Designing a minibinder for an Xcc1710-like domain-containing protein

A phenylalanine just ahead of a run of prolines marks the binding site of the target, an Xcc1710-like domain-containing protein from Pseudomonadota. The site mixes such nonpolar residues with charged ones.

Target sequence, possibly a single domain of the protein: MRAKRRPVNVDRRTFVKIHLDTGDGRRLIRGYDPGRLRIDDLVYEHSVILMPDEVVPDWRPRHFGELDATSLAELAAGSPEIILLGTGGVLRFPPPAWLAPFMQARIGVECMDTAAACRTYNLLMSEGRRVAAGLLLADPPP

Starting binder, 65 residues long: QNWIPLPVSPDTRLLVALLEARKKAKSTREYVNRFSELIKRLPPEQRERAARRFEYELAIFEELQ

The binder's N-terminal loop lies against target Tyr32, its first helix covers target Ile82, Met112 and Leu123, and its third helix runs along the target from Phe93 to Gln104. All complexes here are computer models, and the binding outcomes are predicted from them, not measured. Each candidate makes one or more replacements in the template, the best binder so far, and is compared with it.

1. Binder Glu20, in the first helix, forms a salt bridge with target Arg129. What does p.Glu20Asp do? Prediction: It is expected to enhance affinity, and this candidate becomes the template. Asp20 keeps the bridge, while binder Arg22 gains one with target Glu110 and binder Lys23 meets target Glu81. The shorter acid may seat the helix more closely.

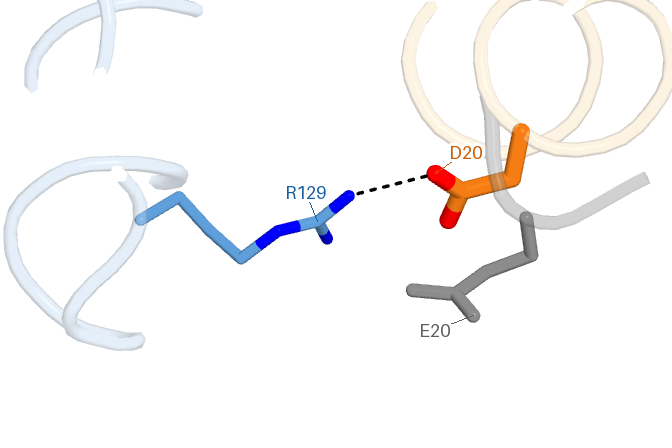
The p.Glu20Asp site with target Arg129; in close-ups, the old side chain is gray, the new one orange and target residues blue. In every panel, a dashed line is a polar contact in that particular model; the discussion ignores those that don't recur across predictions.

2. Binder Lys23, in the first helix, touches target Ile82 and pairs with target Glu81; binder Glu63, in the third, rests on target Pro96 and Ala97. How does p.Lys23Ser/p.Glu63Asp fare? Prediction: Predicted binding is reduced. Ser23 has no lasting contact, and Asp63 only grazes the target. The lost salt bridge is a plausible cause, although either shortening could contribute.

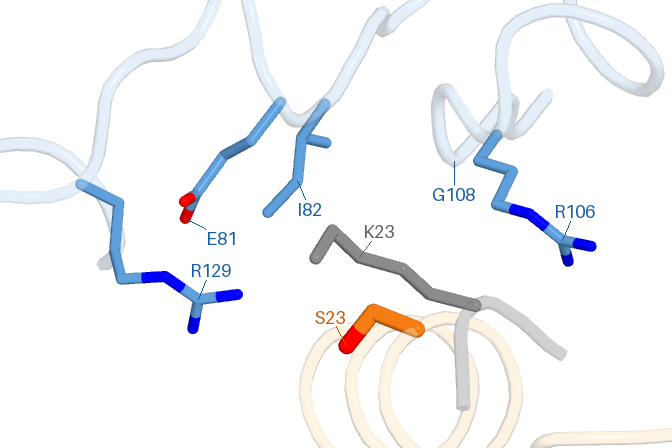
The p.Lys23Ser site with target Glu81, Ile82, Arg106, Gly108 and Arg129.

3. Binder Asn2, in the N-terminal loop, brushes target Asp33 and Arg36. What follows from p.Asn2Tyr? Prediction: Predicted binding is improved, and Tyr2 joins the template. The tyrosine finds no steady partner, but the pose shifts, moving binder Trp3 from target Asp33, Arg36 and Leu37 to target Arg30, Cys118 and Arg119. The benefit therefore seems indirect, perhaps through the loop's shape.

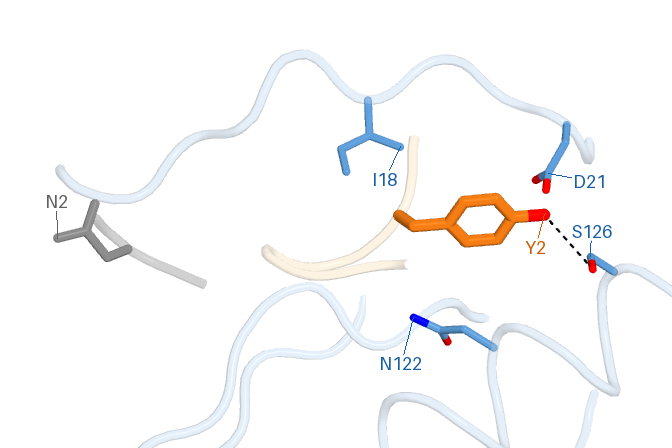
The p.Asn2Tyr site, old binder laid onto the new pose, with target Ile18, Asp21, Asn122 and Ser126.

4. Binder Leu19, in the first helix, contacts target Ile82 and Arg129. Binder Tyr56, in the third, lies against target Phe93, Pro96 and Leu99 and hydrogen-bonds to the target's Pro94 backbone. What about p.Leu19Phe/p.Tyr56Phe? Prediction: The pair is expected to reduce affinity greatly. Phe19 touches target Glu81 and Ile82, while Phe56 keeps the ring packing without the hydrogen bond. The missing hydroxyl, the extra bulk at position 19, or both may be responsible.

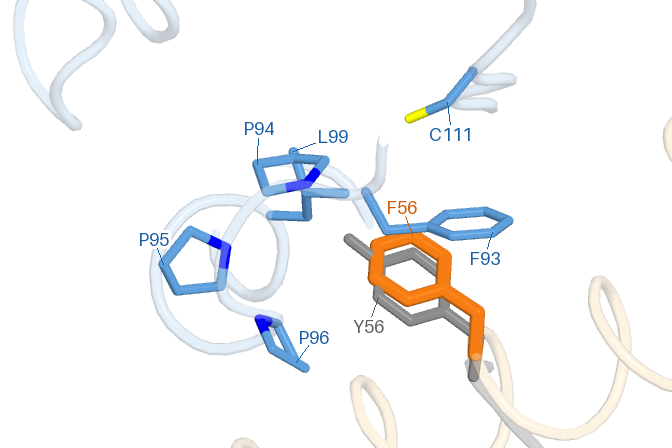
The p.Tyr56Phe site with target Phe93, Pro94, Pro95, Pro96, Leu99 and Cys111.

5. Binder Tyr2 makes no stable contact with the target. What happens with p.Tyr2Ser? Prediction: Predicted binding is sharply reduced. Ser2 skims target Asp33 and Arg36, and binder Trp3 returns to the contacts it had alongside Asn2. A residue without a partner can apparently still matter, possibly by influencing how its neighbours sit.

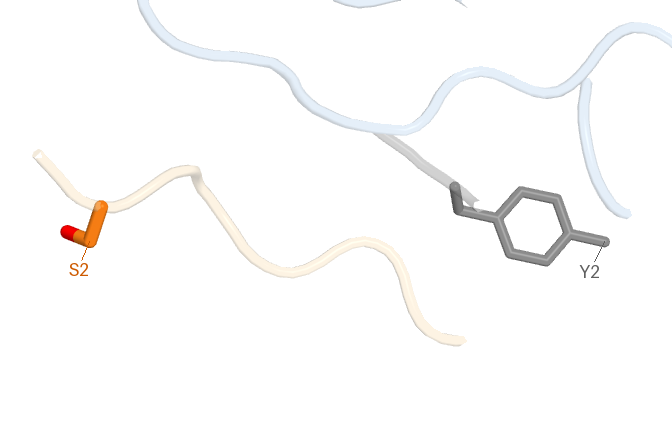
The p.Tyr2Ser site, old binder laid onto the new pose, with no target residue near enough to draw.

6. Binder Leu64, near the end of the third helix, sits against target Ala100, Met103 and Gln104. How does p.Leu64Tyr compare? Prediction: A large reduction in affinity is expected. The model cannot place this candidate reliably, so its contacts are unknown. Tyrosine may be too large to fit where the two helices meet.

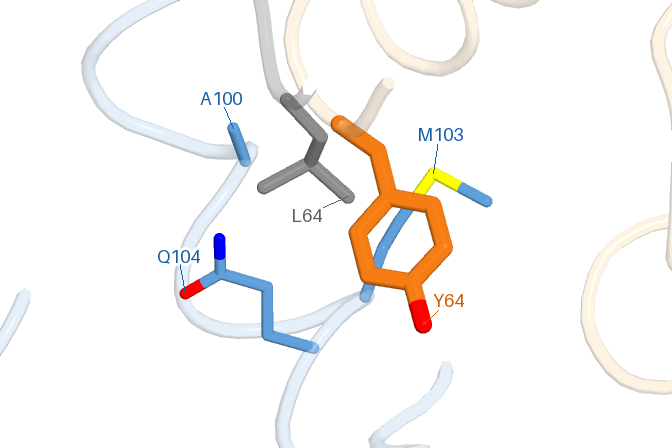
The p.Leu64Tyr site with target Ala100, Met103 and Gln104.

7. Binder Trp3 contacts target Ile29 through Tyr32, Ala115, Cys118 and Arg119, and hydrogen-bonds to the target's Arg30 backbone. Binder Thr28, in the second helix, touches target Met103. What does p.Trp3Tyr/p.Thr28Tyr do? Prediction: Predicted binding is greatly reduced. Tyr28 still touches Met103, but Tyr3 holds no steady contact. Losing the tryptophan's packing is the likelier cause, though this pair does not isolate it.

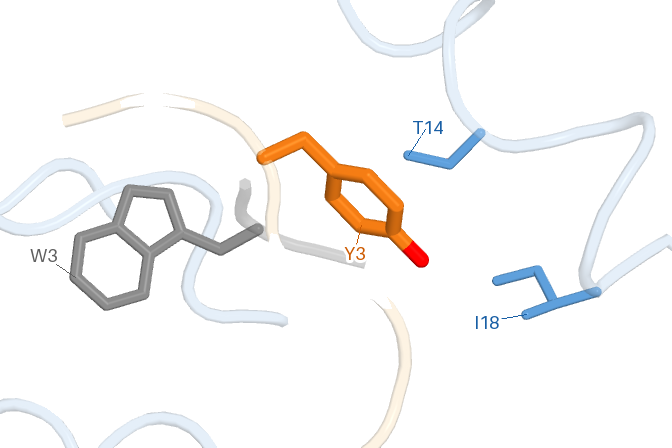
The p.Trp3Tyr site, old binder laid onto the new pose, with target Thr14 and Ile18.

8. Binder Ile60, in the third helix, nestles among target Pro96, Leu99, Ala100 and Met103. What is the effect of p.Ile60Trp? Prediction: It is expected to reduce affinity severely. No trustworthy pose emerges, so any explanation is tentative, but an indole ring probably needs more room than this patch offers.

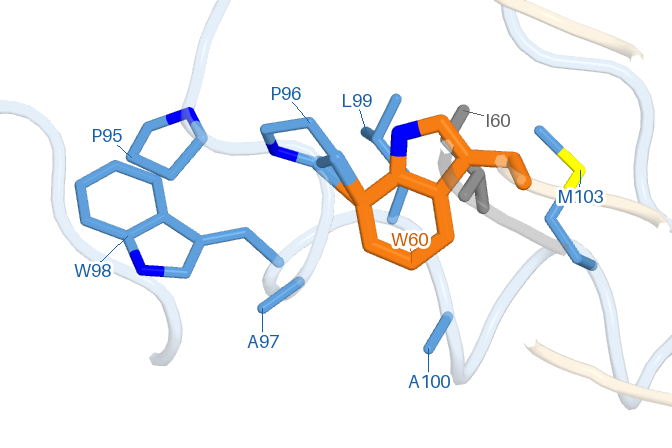
The p.Ile60Trp site with target Pro95 through Ala100 and Met103.

9. Binder Trp3 still lies by target Arg30 and Cys118, and binder Ile60 by target Leu99 and Ala100. How does p.Trp3Phe/p.Ile60Val fare? Prediction: Predicted binding is much reduced. In a shifted pose, Phe3 meets target Gly31, Arg36, Leu37, Arg38 and Val43, while Val60 loses Ala100. Both side chains are smaller and may bury less surface, but this candidate alone cannot separate their effects.

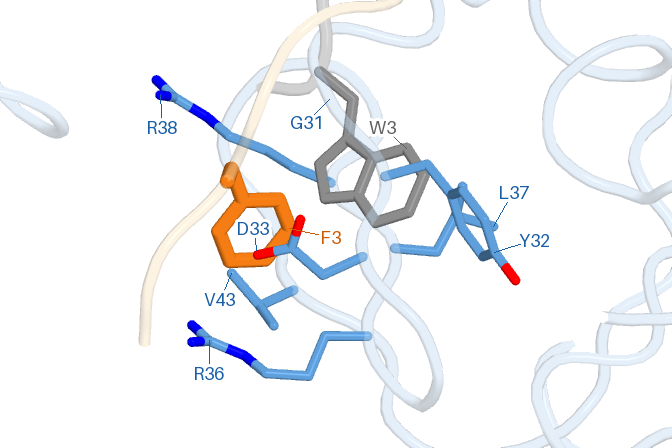
The p.Trp3Phe site, old binder laid onto the new pose, with target Gly31 through Asp33, Arg36 through Arg38, and Val43.

10. Binder Tyr2 remains without a regular partner on the target. What comes of p.Tyr2Arg? Prediction: Reduced affinity is expected. Arg2 makes a backbone hydrogen bond to target Arg36, and binder Trp3 moves toward target Asp33, Arg36 and Arg38. The added bond apparently does not make up for whatever tyrosine gives the loop.

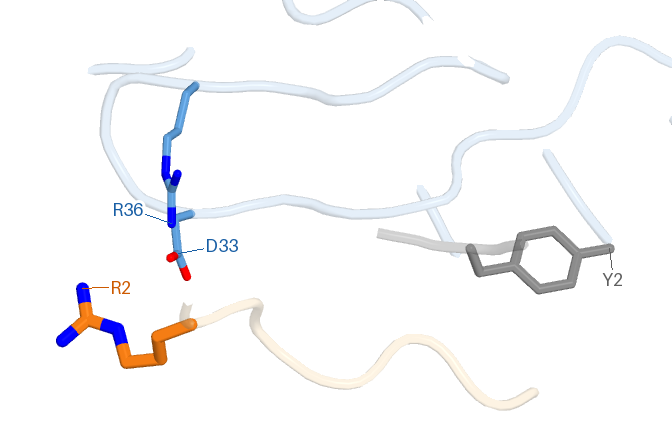
The p.Tyr2Arg site, old binder laid onto the new pose, with target Asp33 and Arg36.

11. Binder Trp3 spans the target strand around Gly31 and the target helix around Cys118. What does p.Trp3Leu do on its own? Prediction: Predicted binding is strongly reduced. Leu3 makes only a backbone-to-backbone hydrogen bond with Gly31. Being nonpolar seems insufficient here, and the broad indole surface is probably what counts.

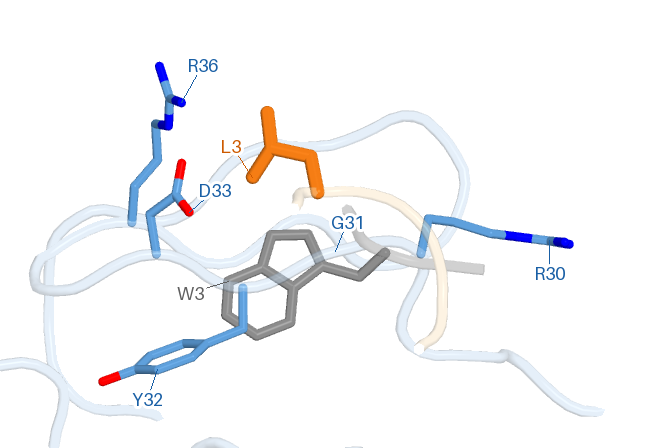
The p.Trp3Leu site, old binder laid onto the new pose, with target Arg30 through Asp33 and Arg36.

12. Binder Phe61, in the third helix, leans on target Met103. How does p.Phe61Ala compare? Prediction: Predicted binding is essentially unchanged, and the template keeps Phe61. Ala61 still reaches Met103, which suggests that the ring adds little. Binder Trp3 also loses target Cys118 and Arg119 at no evident cost.

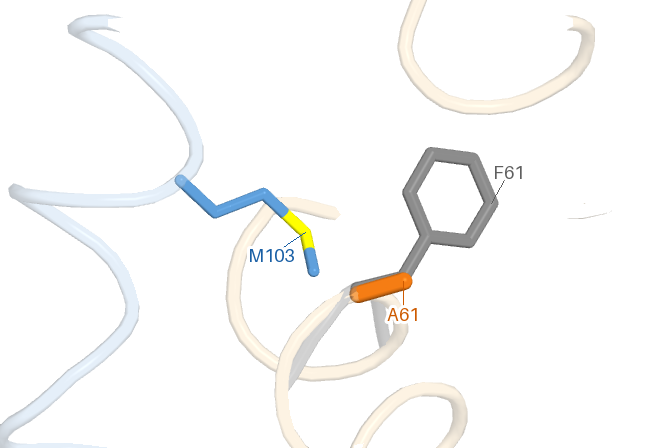
The p.Phe61Ala site with target Met103.

13. In the third helix, binder Arg53 forms a salt bridge with target Glu110 and a hydrogen bond to the target's Val109 backbone, while binder Glu57 touches target Met103. What follows from p.Arg53His/p.Glu57Asp? Prediction: The pair is expected to enhance affinity, and both replacements enter the template. His53 hydrogen-bonds to Glu110 and fits against target Leu91 and Phe93, which may outweigh the repulsion of Asp57 near Glu110. Neither replacement can be credited alone. The pose also shifts, taking binder Trp3 to target Asp33, Arg36 and Arg38, so its previous placement appears dispensable.

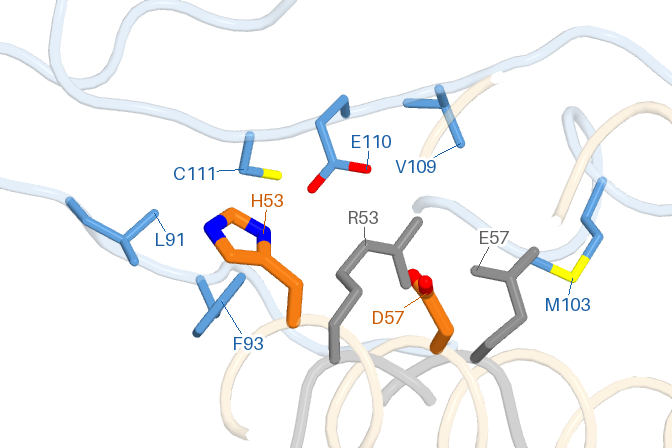
The p.Arg53His/p.Glu57Asp sites with target Leu91, Phe93, Met103, Val109, Glu110 and Cys111.

14. Binder Ile60 contacts target Pro96, Leu99, Ala100 and Met103. What does p.Ile60Val do by itself? Prediction: Little change in affinity is expected, and Ile60 stays. Valine keeps the same partners, so a slightly smaller branched residue seems adequate. This points to p.Trp3Phe as the main liability in candidate 9, although the template there is different.

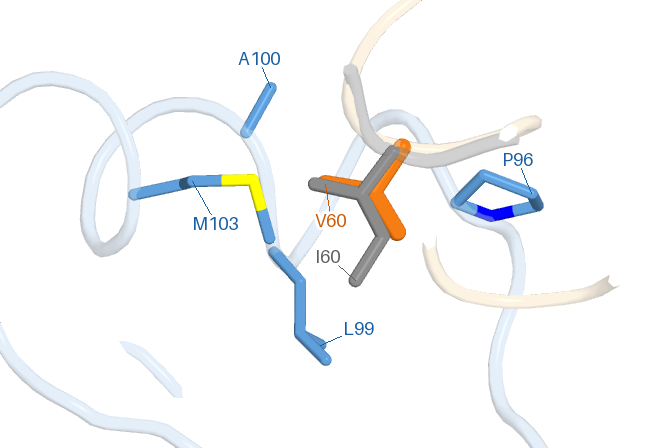
The p.Ile60Val site with target Pro96, Leu99, Ala100 and Met103.

15. Binder Ser9, in the loop before the first helix, has no persistent target contact. What about p.Ser9Met? Prediction: Predicted binding is about the same, so the replacement is not kept. Met9 reaches target Arg119 and binder Asp11 forms a salt bridge with it, but binder Pro5 loses its backbone hydrogen bond to that arginine. The gains and the loss may cancel.

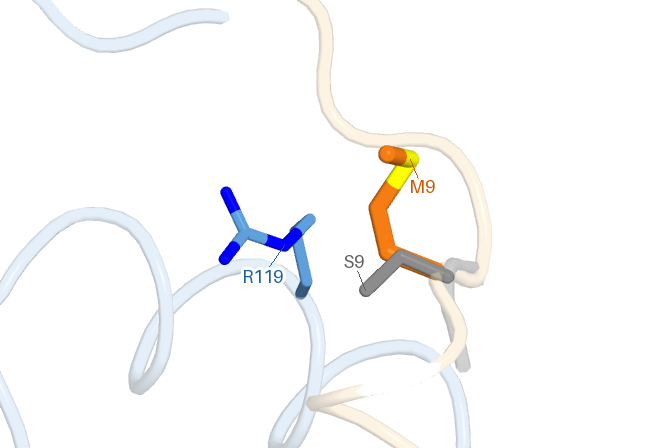
The p.Ser9Met site with target Arg119.

16. Binder Arg52, in the third helix, only just reaches target Phe93. How does p.Arg52Pro fare? Prediction: Affinity is expected to stay roughly level, and the template stands. Pro52 settles against Phe93. Proline often strains a helix, which might offset the closer packing.

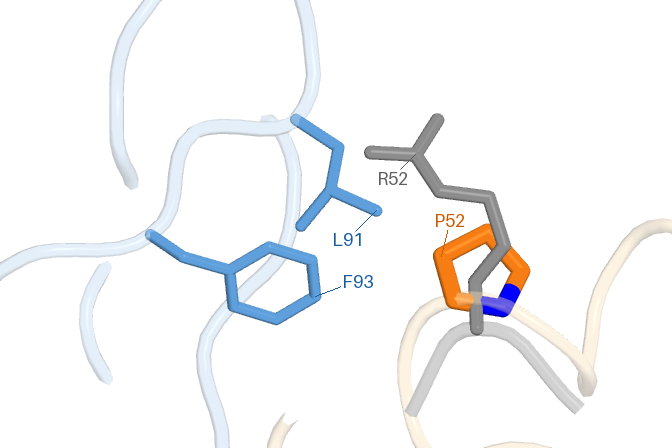
The p.Arg52Pro site with target Leu91 and Phe93.

17. Binder Val8, in the N-terminal loop, rests on target Leu123. What happens with p.Val8Gly? Prediction: Predicted binding is reduced. Gly8 loses the contact, and although binder Pro7 now touches Leu123, binder Ile4 loses its backbone pairing with target Tyr32. Glycine probably both removes a nonpolar anchor and loosens the loop.

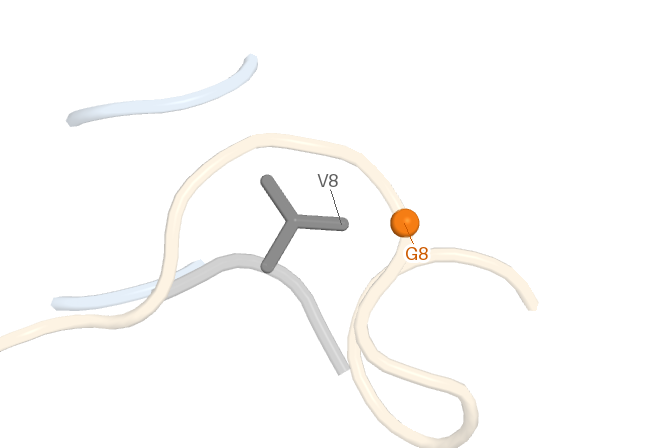
The p.Val8Gly site, old binder laid onto the new pose, with no target residue near enough to draw.

18. Binder Glu63, late in the third helix, lies against target Pro96 and Ala97. What is the effect of p.Glu63Leu? Prediction: Predicted binding is effectively unchanged, and Glu63 is retained. Leu63 touches the same residues, suggesting that reach matters more than charge here.

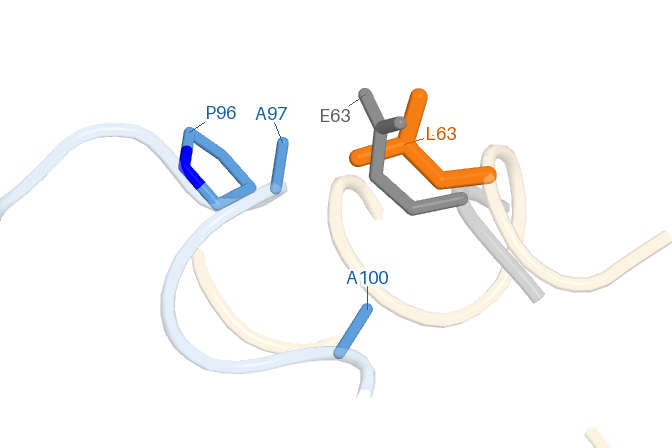
The p.Glu63Leu site with target Pro96, Ala97 and Ala100.

The best design overall is candidate 13, which carries p.Asn2Tyr/p.Glu20Asp/p.Arg53His/p.Glu57Asp. Its predicted binding is greatly improved over the starting binder, and its interface is modelled with confidence.

Final sequence: QYWIPLPVSPDTRLLVALLDARKKAKSTREYVNRFSELIKRLPPEQRERAARHFEYDLAIFEELQ

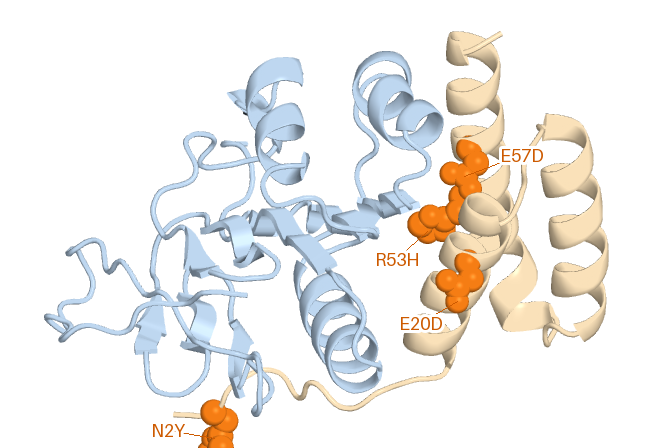
The whole final complex, with the target pale blue, the binder pale orange and side chains that differ from the start as orange spheres.

In the binder's N-terminal loop, the predictions favor tryptophan at position 3, against the target strands around Tyr32 and Arg36, and valine at position 8, against target Leu123. They also prefer tyrosine at position 2 to asparagine, serine or arginine, although direct contacts do not explain why.

In the first helix, the favored design lays binder Leu15, Val16 and Leu19 on nonpolar target residues and borders them with complementary charges. Binder Asp20 pairs with target Arg129, binder Arg22 with target Glu110, and binder Lys23 with target Glu81.

In the third helix, the predictions favor binder His53 together with Asp57, and binder Tyr56, whose ring meets target Phe93 and whose hydroxyl reaches the target backbone. Moderate aliphatic side chains suit the surface around target Ala100: isoleucine or valine at binder position 60, and leucine at 64. Binder positions 9, 52, 61 and 63 each tolerate a quite different residue. The predictions argue against large aromatics at 60 or 64, smaller side chains at 3, and glycine at 8. They also disfavor p.Leu19Phe/p.Tyr56Phe and p.Lys23Ser/p.Glu63Asp, each assessed only as a pair.